# Side-chain substitutions in a minibinder against an Idiomarina HEAT repeat protein

The binder covers a surface built largely from loops, where hydrophobic side chains and prolines lie among acidic residues, with neighbouring helices supplying the rest. This surface belongs to a HEAT repeat domain-containing protein from Idiomarina.

Target sequence: MRRNYYNYILALSIMGISLTGFPSLSIAEPNSEQSSTIKEAKLLKTYSSIIENHLSKNLSIMRTVRILINNYPEHAAYIVSAAFDTEPNRKKAIIKAAIQAEPAVTYIVVETALEYFPENVEMIVQTAIETEPAYIDDILPLAMKHSPEKADSLITLTLQNYPSYSESIIRTAHESSSENLLSSVIGTLRLLPESADYVLEGIKNFFNSLGNNDDKTSISKEQWRLLALEAKSSGLEQEKLQWLVEKGHLDKGELTAIYNNK

The 75-residue minibinder meets it with helix 1, helix 4 and a loop.

Starting sequence: MTKEQKNQVRAILWKLGYPSLARYSEDGEGFTLENLLEVFREAGVTIPSSFTAADYAELHEMAVKFIKKEKRRLQ

Co-folded model of the target and the binder:
């Protein structure tokens, strides 16, 4: 990018925003609702103008989003909103570019995407987790809050596609009080038995991380027994399930009976 | 805190970075509000005078969660 061209675009971009007004290391006082709404509208208009100018010069919207978020991560909601307004058919690429630019703004990007494309919950979740799986604990609760009727399908979808992240997915589902957590896990084992080792290890790691307080969960012994049956059907050896007995989720006799077809 | 204030905190924590916080606790265990406020003071982070005890508790919780997510990302 040429210096003169870039300086022209920056000068145009800054005309509506004071440079001394970039409090990137400040938490602002609460504003009145009317004043905050006016500021938000001006920021959205400014970023829309920047993005449209870049596109008119055949520059990629994804590159523009990366640059803007790298420089102004506190404005990620406005940058992504303006990009969605400008090229909604590129929504997947915009989400990816924004999260790649600044992983810590993943929450803001996903929240904004869900507001813009409420019918695309699964695509938004998959794109965000694919881009930055360390932020699953931000992504899944947002999606489950936004679309509670899809919580079970979102848990199943993410377990099937990201089984090595099963602990984070299971933690999220448990903390969101999903009554269908183990049914989603069982469904994943039936569909993808080759993932069974990852999924069971994720459950083990999460419930072991709770320490001695995990026996007060809402998960019944019958639910644990059904999980053990499905893990056996998926080809897991009995030794992989011994921790269920050690933690008191399953009686020793029950585990033995499962593996003897009792 | 307001939604806008929370988004500002997320951006601030990212700009400060995991190493700035990790010197007090690599995994967030035992990371105190006093640790966070020292990092903020060193970096010149401005906190609103209107912050209540609940706002400070929420700020602390956000920082602990940030440390944990970044440790996981950097593994």
């Amino acid at each position: 990018m040429r210096r003169n061209y870039y300086n022209y675009i920056l000068a145009l971009s800054i005309m509506g925003i004071s440079l001394t007004g970039f409090p990137s290391l400040s938490i602002a006082e609460p504003n009145s609702e009317q004043s905050s709404t006016i500021k938000e509208a001006k920021l959205l208009k400014t970023y829309s103008s920047i993005i449209e100018n870049h596109l008119s010069k055949n520059l990629s919207i994804m590159r523009t989003v990366r640059i803007l978020i790298n420089n102004y991560p506190e404005h990620a909601a406005y940058i992504v909103s303006a990009a969605f307004d400008t090229e909604p058919n590129r929504k997947k690429a915009i989400i990816k570019a924004a999260i790649q630019a600044e992983p810590a703004v993943t929450y803001i990007v996903v929240e904004t995407a869900l507001e813009y494309f409420p019918e695309n919950v699964e695509m938004i979740v998959q794109t965000a987790i694919e881009t930055e799986p360390a932020y699953i604990d931000d992504i899944l609760p947002l999606a489950m809050k936004h679309s509670p009727e899809k919580a079970d399908s979102l848990i199943t979808l993410t377990l099937q596609n990201y089984p090595s992240y099963s602990e984070s997915i299971i933690r999220t589902a448990h903390e969101s009080s999903s009554e269908n957590l183990l049914s989603s896990v069982i469904g994943t084992l039936r569909l993808l038995p080759e993932s069974a080792d990852y999924v069971l290890e994720g459950i083990k790691n999460f419930f072991n991380s709770l320490g001695n307080n995990d026996d007060k969960t809402s998960i019944s012994k019958e639910q644990w027994r059904l999980l053990a049956l499905e893990a056996k059907s998926s080809g897991l050896e009995q030794e992989k399930l011994q921790w269920l007995v050690e933690k008191g989720h399953l009686d020793k006799g029950e585990l033995t009976a499962i593996y003897n077809n009792k | 805190m307001t939604k806008e204030q929370k988004n500002q905190v997320r951006a601030i924590l990212w700009k400060l970075g995991y190493p700035s916080l990790a010197r007090y606790s690599e995994d967030g265990e035992g990371f105190t509000l006093e640790n966070l406020l020292e990092v903020f003071r060193e970096a010149g982070v401005t906190i609103p005078s209107s912050f209540t005890a609940a706002d400070y508790a929420e700020l602390h919780e956000m920082a602990v969660k940030f440390i944990k997510k970044e440790k996981r990302r950097l593994q």

All structures and effects described here are computational predictions, and none has been confirmed by experiment. Each trial makes one substitution in the binder and is compared with the baseline, the best design up to that point.

## Trial 1: Arg72→Ile

Arg72, in helix 4, rests on target Ala134, hydrogen bonds to its backbone and forms a salt bridge with target Asp137, while lying near target Arg171. Isoleucine is predicted to stabilize the complex greatly, and it enters the baseline.

Ile72 keeps the Ala134 contact, binder Lys69 now pairs with Asp137, and binder Arg10 reaches target Ile108. The gain may come from relieving repulsion with Arg171 while preserving nonpolar packing.

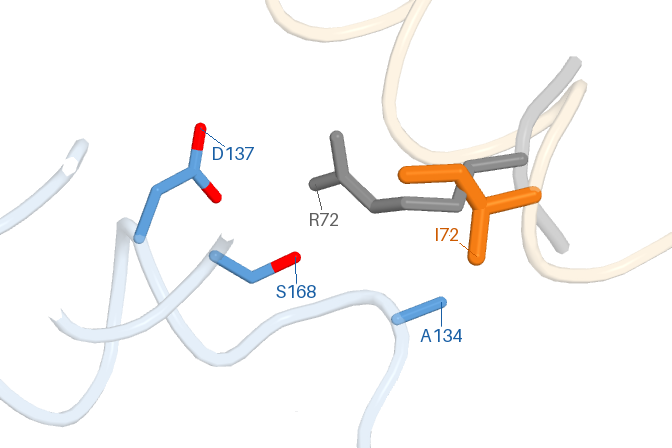
Arg72→Ile beside target Ala134, Asp137 and Ser168, with the old side chain in gray, the new one in orange and target residues in blue. Each close-up shows one of several predicted models, with close polar atoms joined by dashes; a bond that most other predictions lack is treated as absent in the text.

## Trial 2: Lys69→Arg

Lys69, also in helix 4, lies against target Tyr135, Asp137 and Asp138, forming salt bridges with both aspartates. With arginine the modelled interface deteriorates sharply, so lysine stays.

Arg69 retains the salt bridges but packs only against Tyr135. Elsewhere, binder Ile12 loses target Ser26, and binder Lys15 loses its salt bridge to target Glu74. The broad guanidinium group probably fits less well, despite carrying the same charge.

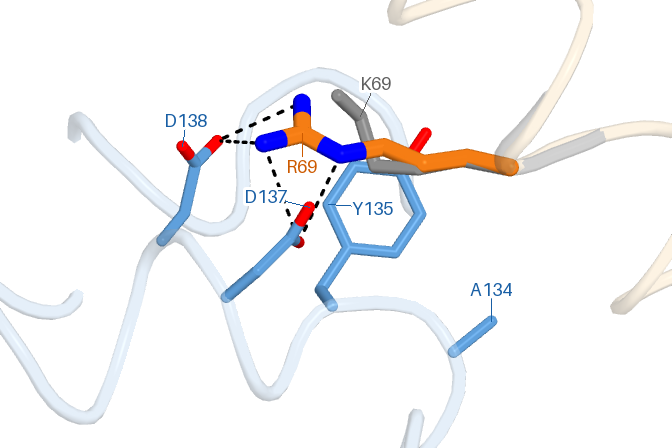
Lys69→Arg near target Ala134, Tyr135, Asp137 and Asp138, with the old binder superposed on the new pose.

## Trial 3: Lys3→Gly

Early in helix 1, Lys3 leans on target Glu111 and pairs with both it and Glu115. Glycine is predicted to destabilize the complex and is set aside.

Gly3 has no lasting contact with the target. The lost salt bridges are the likely cost, and glycine may also loosen the helix.

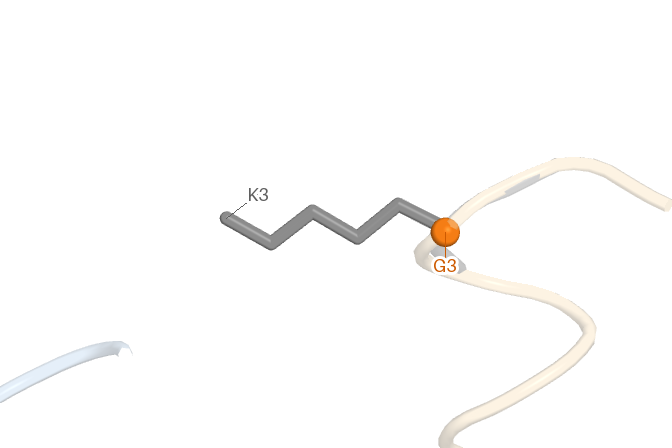
Lys3→Gly, with the old binder superposed on the new pose.

## Trial 4: Pro48→Ile

Pro48, in the binder's loop, sits across target Ile27, Ala28 and Glu29. The modelled interface deteriorates with isoleucine, and proline is retained.

The binder shifts, Ile48 misses Ile27, and neighbouring Ser49 loses its hydrogen bonds to target Glu29. Proline's ring plausibly holds the loop in the shape those bonds require.

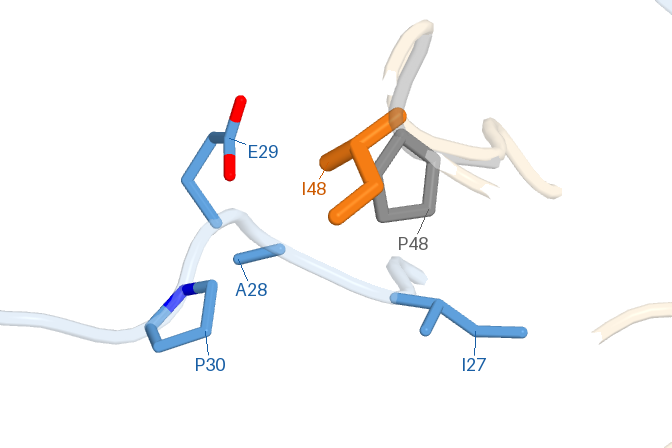
Pro48→Ile along target Ile27 to Pro30, with the old binder superposed on the new pose.

## Trial 5: Phe51→Asp

Further along the loop, Phe51 presses against target Ile27. Aspartate is predicted to destabilize the complex severely, leaving the baseline as it is.

The variant cannot be placed reliably on the target, so its contacts are unknown. Presumably a small charged group is a poor replacement for an aromatic ring beside a hydrophobic partner.

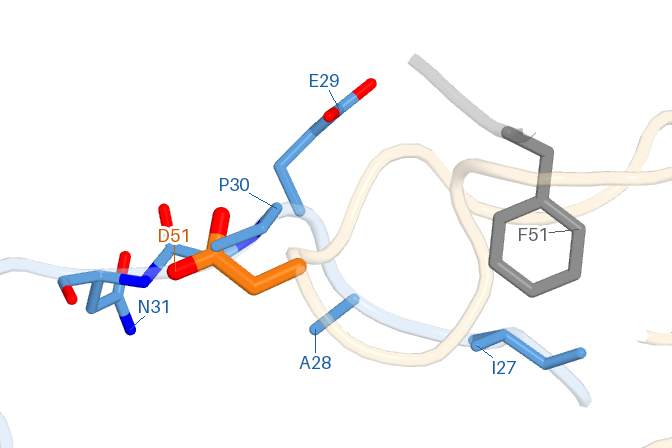
Phe51→Asp, overlaid on the earlier pose, near target Ile27 to Asn31.

## Trial 6: Ser49→Thr

Loop residue Ser49 hydrogen bonds to target Glu29 through both backbone and side chain. Threonine leaves the modelled interface essentially unchanged, and serine stays.

Thr49 makes the same bonds, suggesting that its hydroxyl serves equally well and its methyl group adds little.

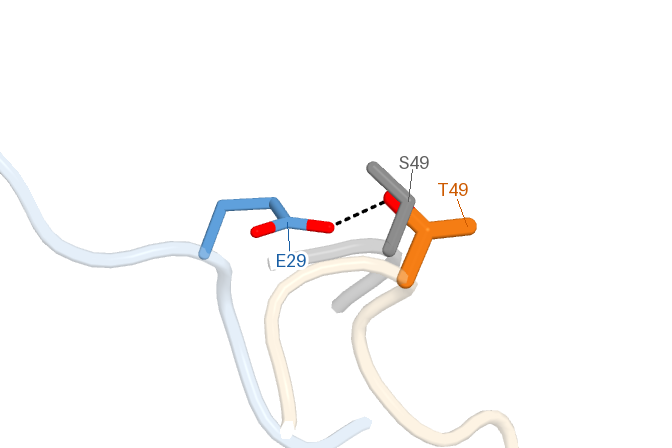
Ser49→Thr beside target Glu29.

## Trial 7: Asp27→Glu

The binder's Asp27 lies in a loop and has no persistent contact with the target. With glutamate the modelled interface improves, and the substitution is carried forward.

Glu27 makes no steady contact either, so the contacts do not explain the gain.

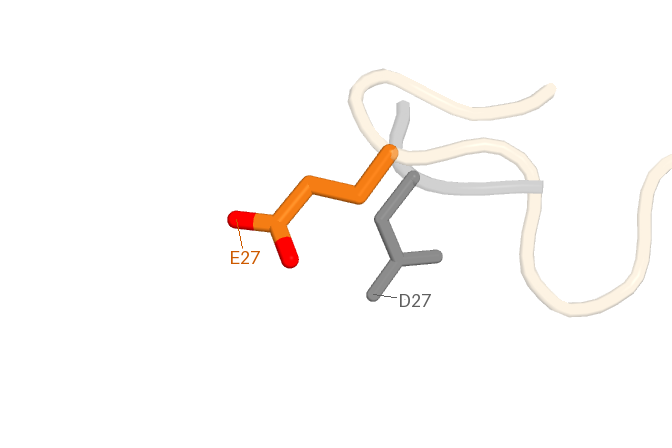
Asp27→Glu in the binder.

## Trial 8: Ala11→Val

Ala11, in helix 1, nestles against target Pro73 and Glu74. Valine is predicted neither to stabilize nor to destabilize the complex appreciably, and is not adopted.

Val11 touches the same residues, but the binder moves. Its Lys65 gains a salt bridge to target Glu175, while its Arg10 and Lys15 lose their packing on target Ile108 and Pro73, respectively. These changes may roughly cancel.

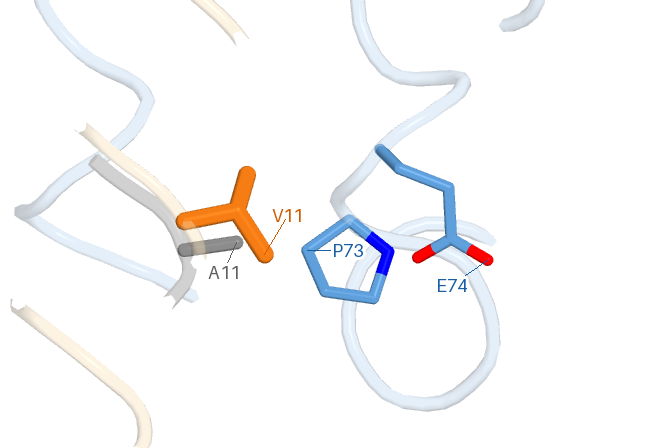
Ala11→Val beside target Pro73 and Glu74.

## Trial 9: Phe51→Arg

This time arginine replaces the loop phenylalanine that covers target Ile27. The modelled interface deteriorates markedly, and Phe51 remains.

No dependable binding geometry emerges. Since both charges fare badly here, the likelier cause is the loss of hydrophobic packing, whatever the sign of the charge.

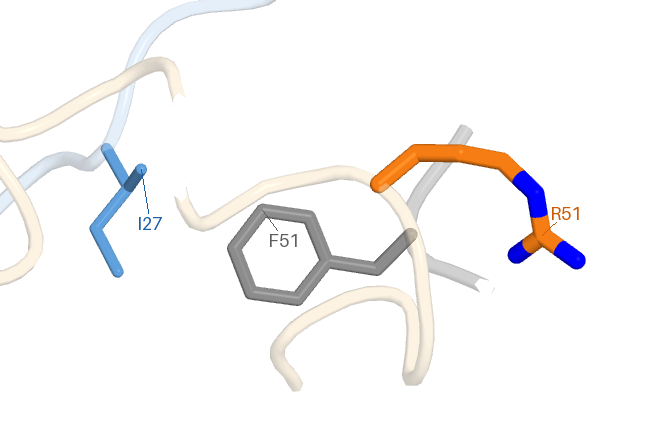
Phe51→Arg, overlaid on the earlier pose, beside target Ile27.

## Trial 10: Ile12→Lys

From helix 1, Ile12 contacts target Leu25 and Ser26. Lysine is predicted to destabilize the complex strongly and is dropped.

Lys12 still reaches Leu25 but loses Ser26. It probably packs less snugly than a branched hydrocarbon, and its charge may be costly to bring near a leucine.

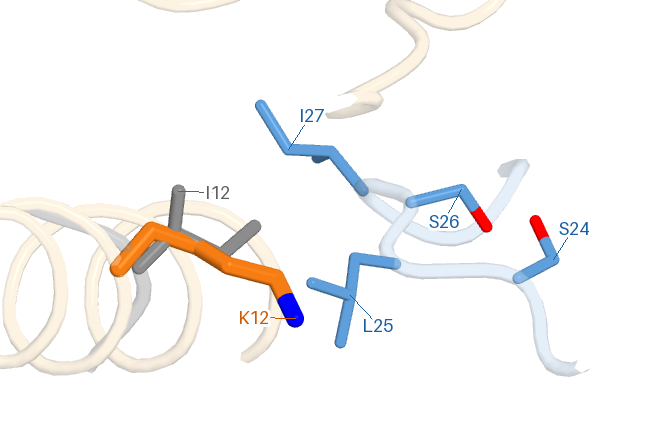
Ile12→Lys near target Ser24, Leu25, Ser26 and Ile27.

## Trial 11: Glu4→Arg

Glu4, in helix 1, only grazes target Ser36 and Lys39. With arginine the modelled interface deteriorates greatly, so glutamate is kept.

Arg4 hydrogen bonds to Ser36 and the binder repositions. Its Ala11 leaves target Pro73, while its Trp14 trades target Pro103 for Pro73. The new bond apparently fails to repay this particular rearrangement along helix 1.

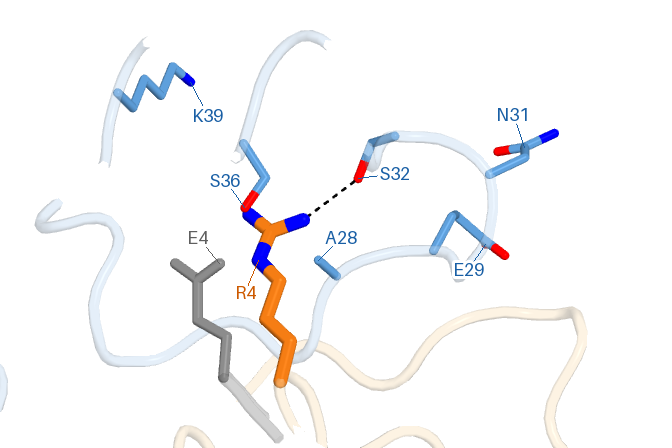
Glu4→Arg among target residues including Ala28, Glu29, Ser36 and Lys39.

## Trial 12: Lys69→Arg

This substitution returns on a baseline that now carries Glu27, where Lys69 contacts target Tyr135 and forms a salt bridge with target Asp138. Arginine is again predicted to destabilize the complex severely, and lysine stays.

Here the binder's placement is too uncertain to read contacts from. The same outcome in both backgrounds suggests that the site favors lysine's shape.

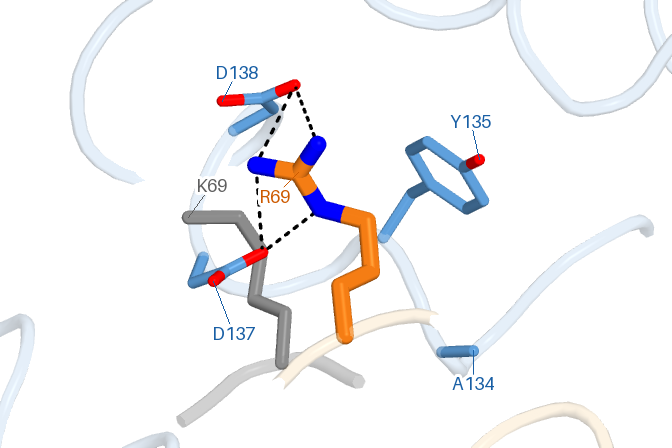
Lys69→Arg with target Ala134, Tyr135, Asp137 and Asp138.

## Trial 13: Trp14→Gly

Trp14, in helix 1, spreads over target Glu102, Pro103 and Ala104 and hydrogen bonds to Glu102. The modelled interface improves with glycine, which joins the baseline.

Gly14 merely brushes Glu102 and Ala104, so its own contacts do not account for the result. Removing the bulky indole may let the surrounding binder surface settle more comfortably.

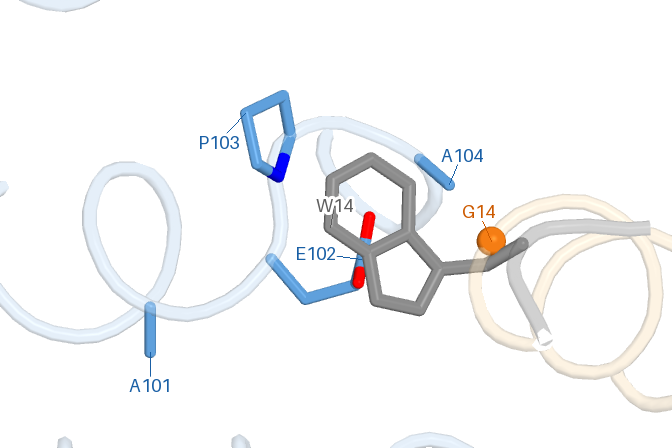
Trp14→Gly beside target Ala101, Glu102, Pro103 and Ala104.

## Trial 14: Glu4→His

In the current baseline, Glu4 of helix 1 sits near the like charge of target Glu40. The modelled interface holds about level with histidine, which is not carried forward.

His4 lightly touches target Ala28, the pose shifts, and binder Pro48 loses its contact with that alanine. Any relief from repulsion may be offset by the lost packing.

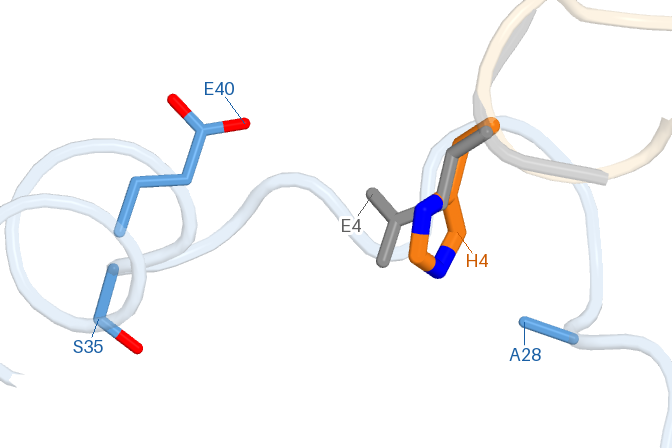
Glu4→His near target Ala28, Ser35 and Glu40.

## Trial 15: Ser20→Thr

Ser20, in helix 2, has no regular partner on the target. Threonine makes no appreciable difference to the predicted stability of the complex, and serine remains.

Thr20 finds no partner either, as might be expected of a conservative change outside the interface.

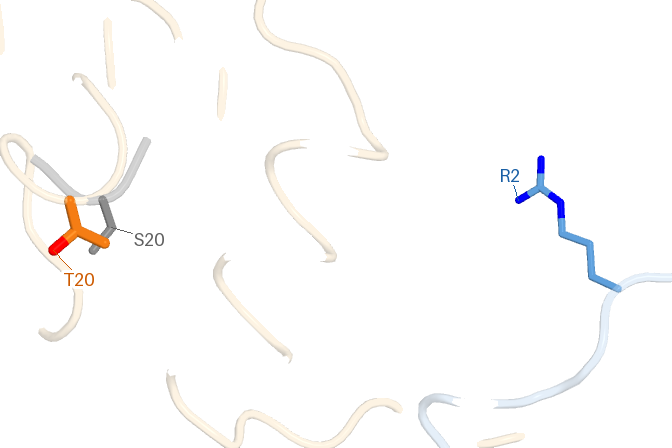
Ser20→Thr with target Arg2.

## The resulting design

The best design combines Arg72→Ile, Asp27→Glu and Trp14→Gly. Its interface is modelled with confidence and is greatly improved over that of the starting design.

Final sequence: MTKEQKNQVRAILGKLGYPSLARYSEEGEGFTLENLLEVFREAGVTIPSSFTAADYAELHEMAVKFIKKEKIRLQ

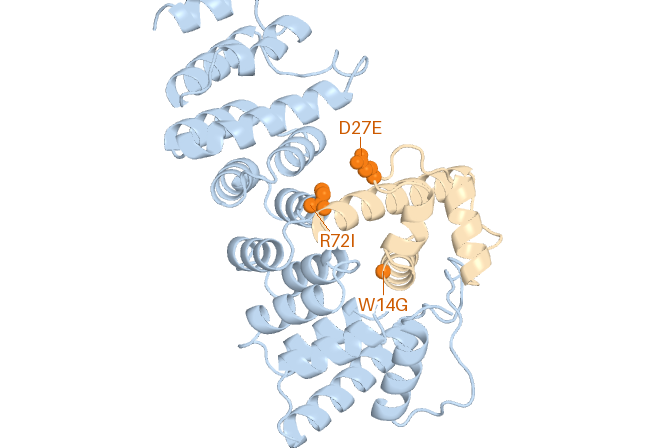
The whole final complex, with the target in pale blue, the binder in pale orange and the side chains that differ from the start as orange spheres.

## What this target wants from a binder

The predictions favor hydrophobic cover for the target's Leu25 to Ile27 stretch, with isoleucine at binder position 12 and phenylalanine at 51. Alongside, binder Thr46 pairs backbone to backbone with that stretch, Pro48 appears to shape the loop, and serine or threonine at 49 bonds to target Glu29. For the acidic patches they favor lysines, at position 3 facing target Glu111 and Glu115, and at 69 facing target Tyr135 and Asp138. They also prefer isoleucine to arginine at 72, against target Ala134, and for less clear reasons glycine at 14 and glutamate at 27.

The changes to avoid in the binder, according to the models, are charge at 12 or 51, arginine at 4 or 69, glycine at 3 and isoleucine at 48. Positions 11 and 20 tolerate the modest enlargements tried, without predicted benefit.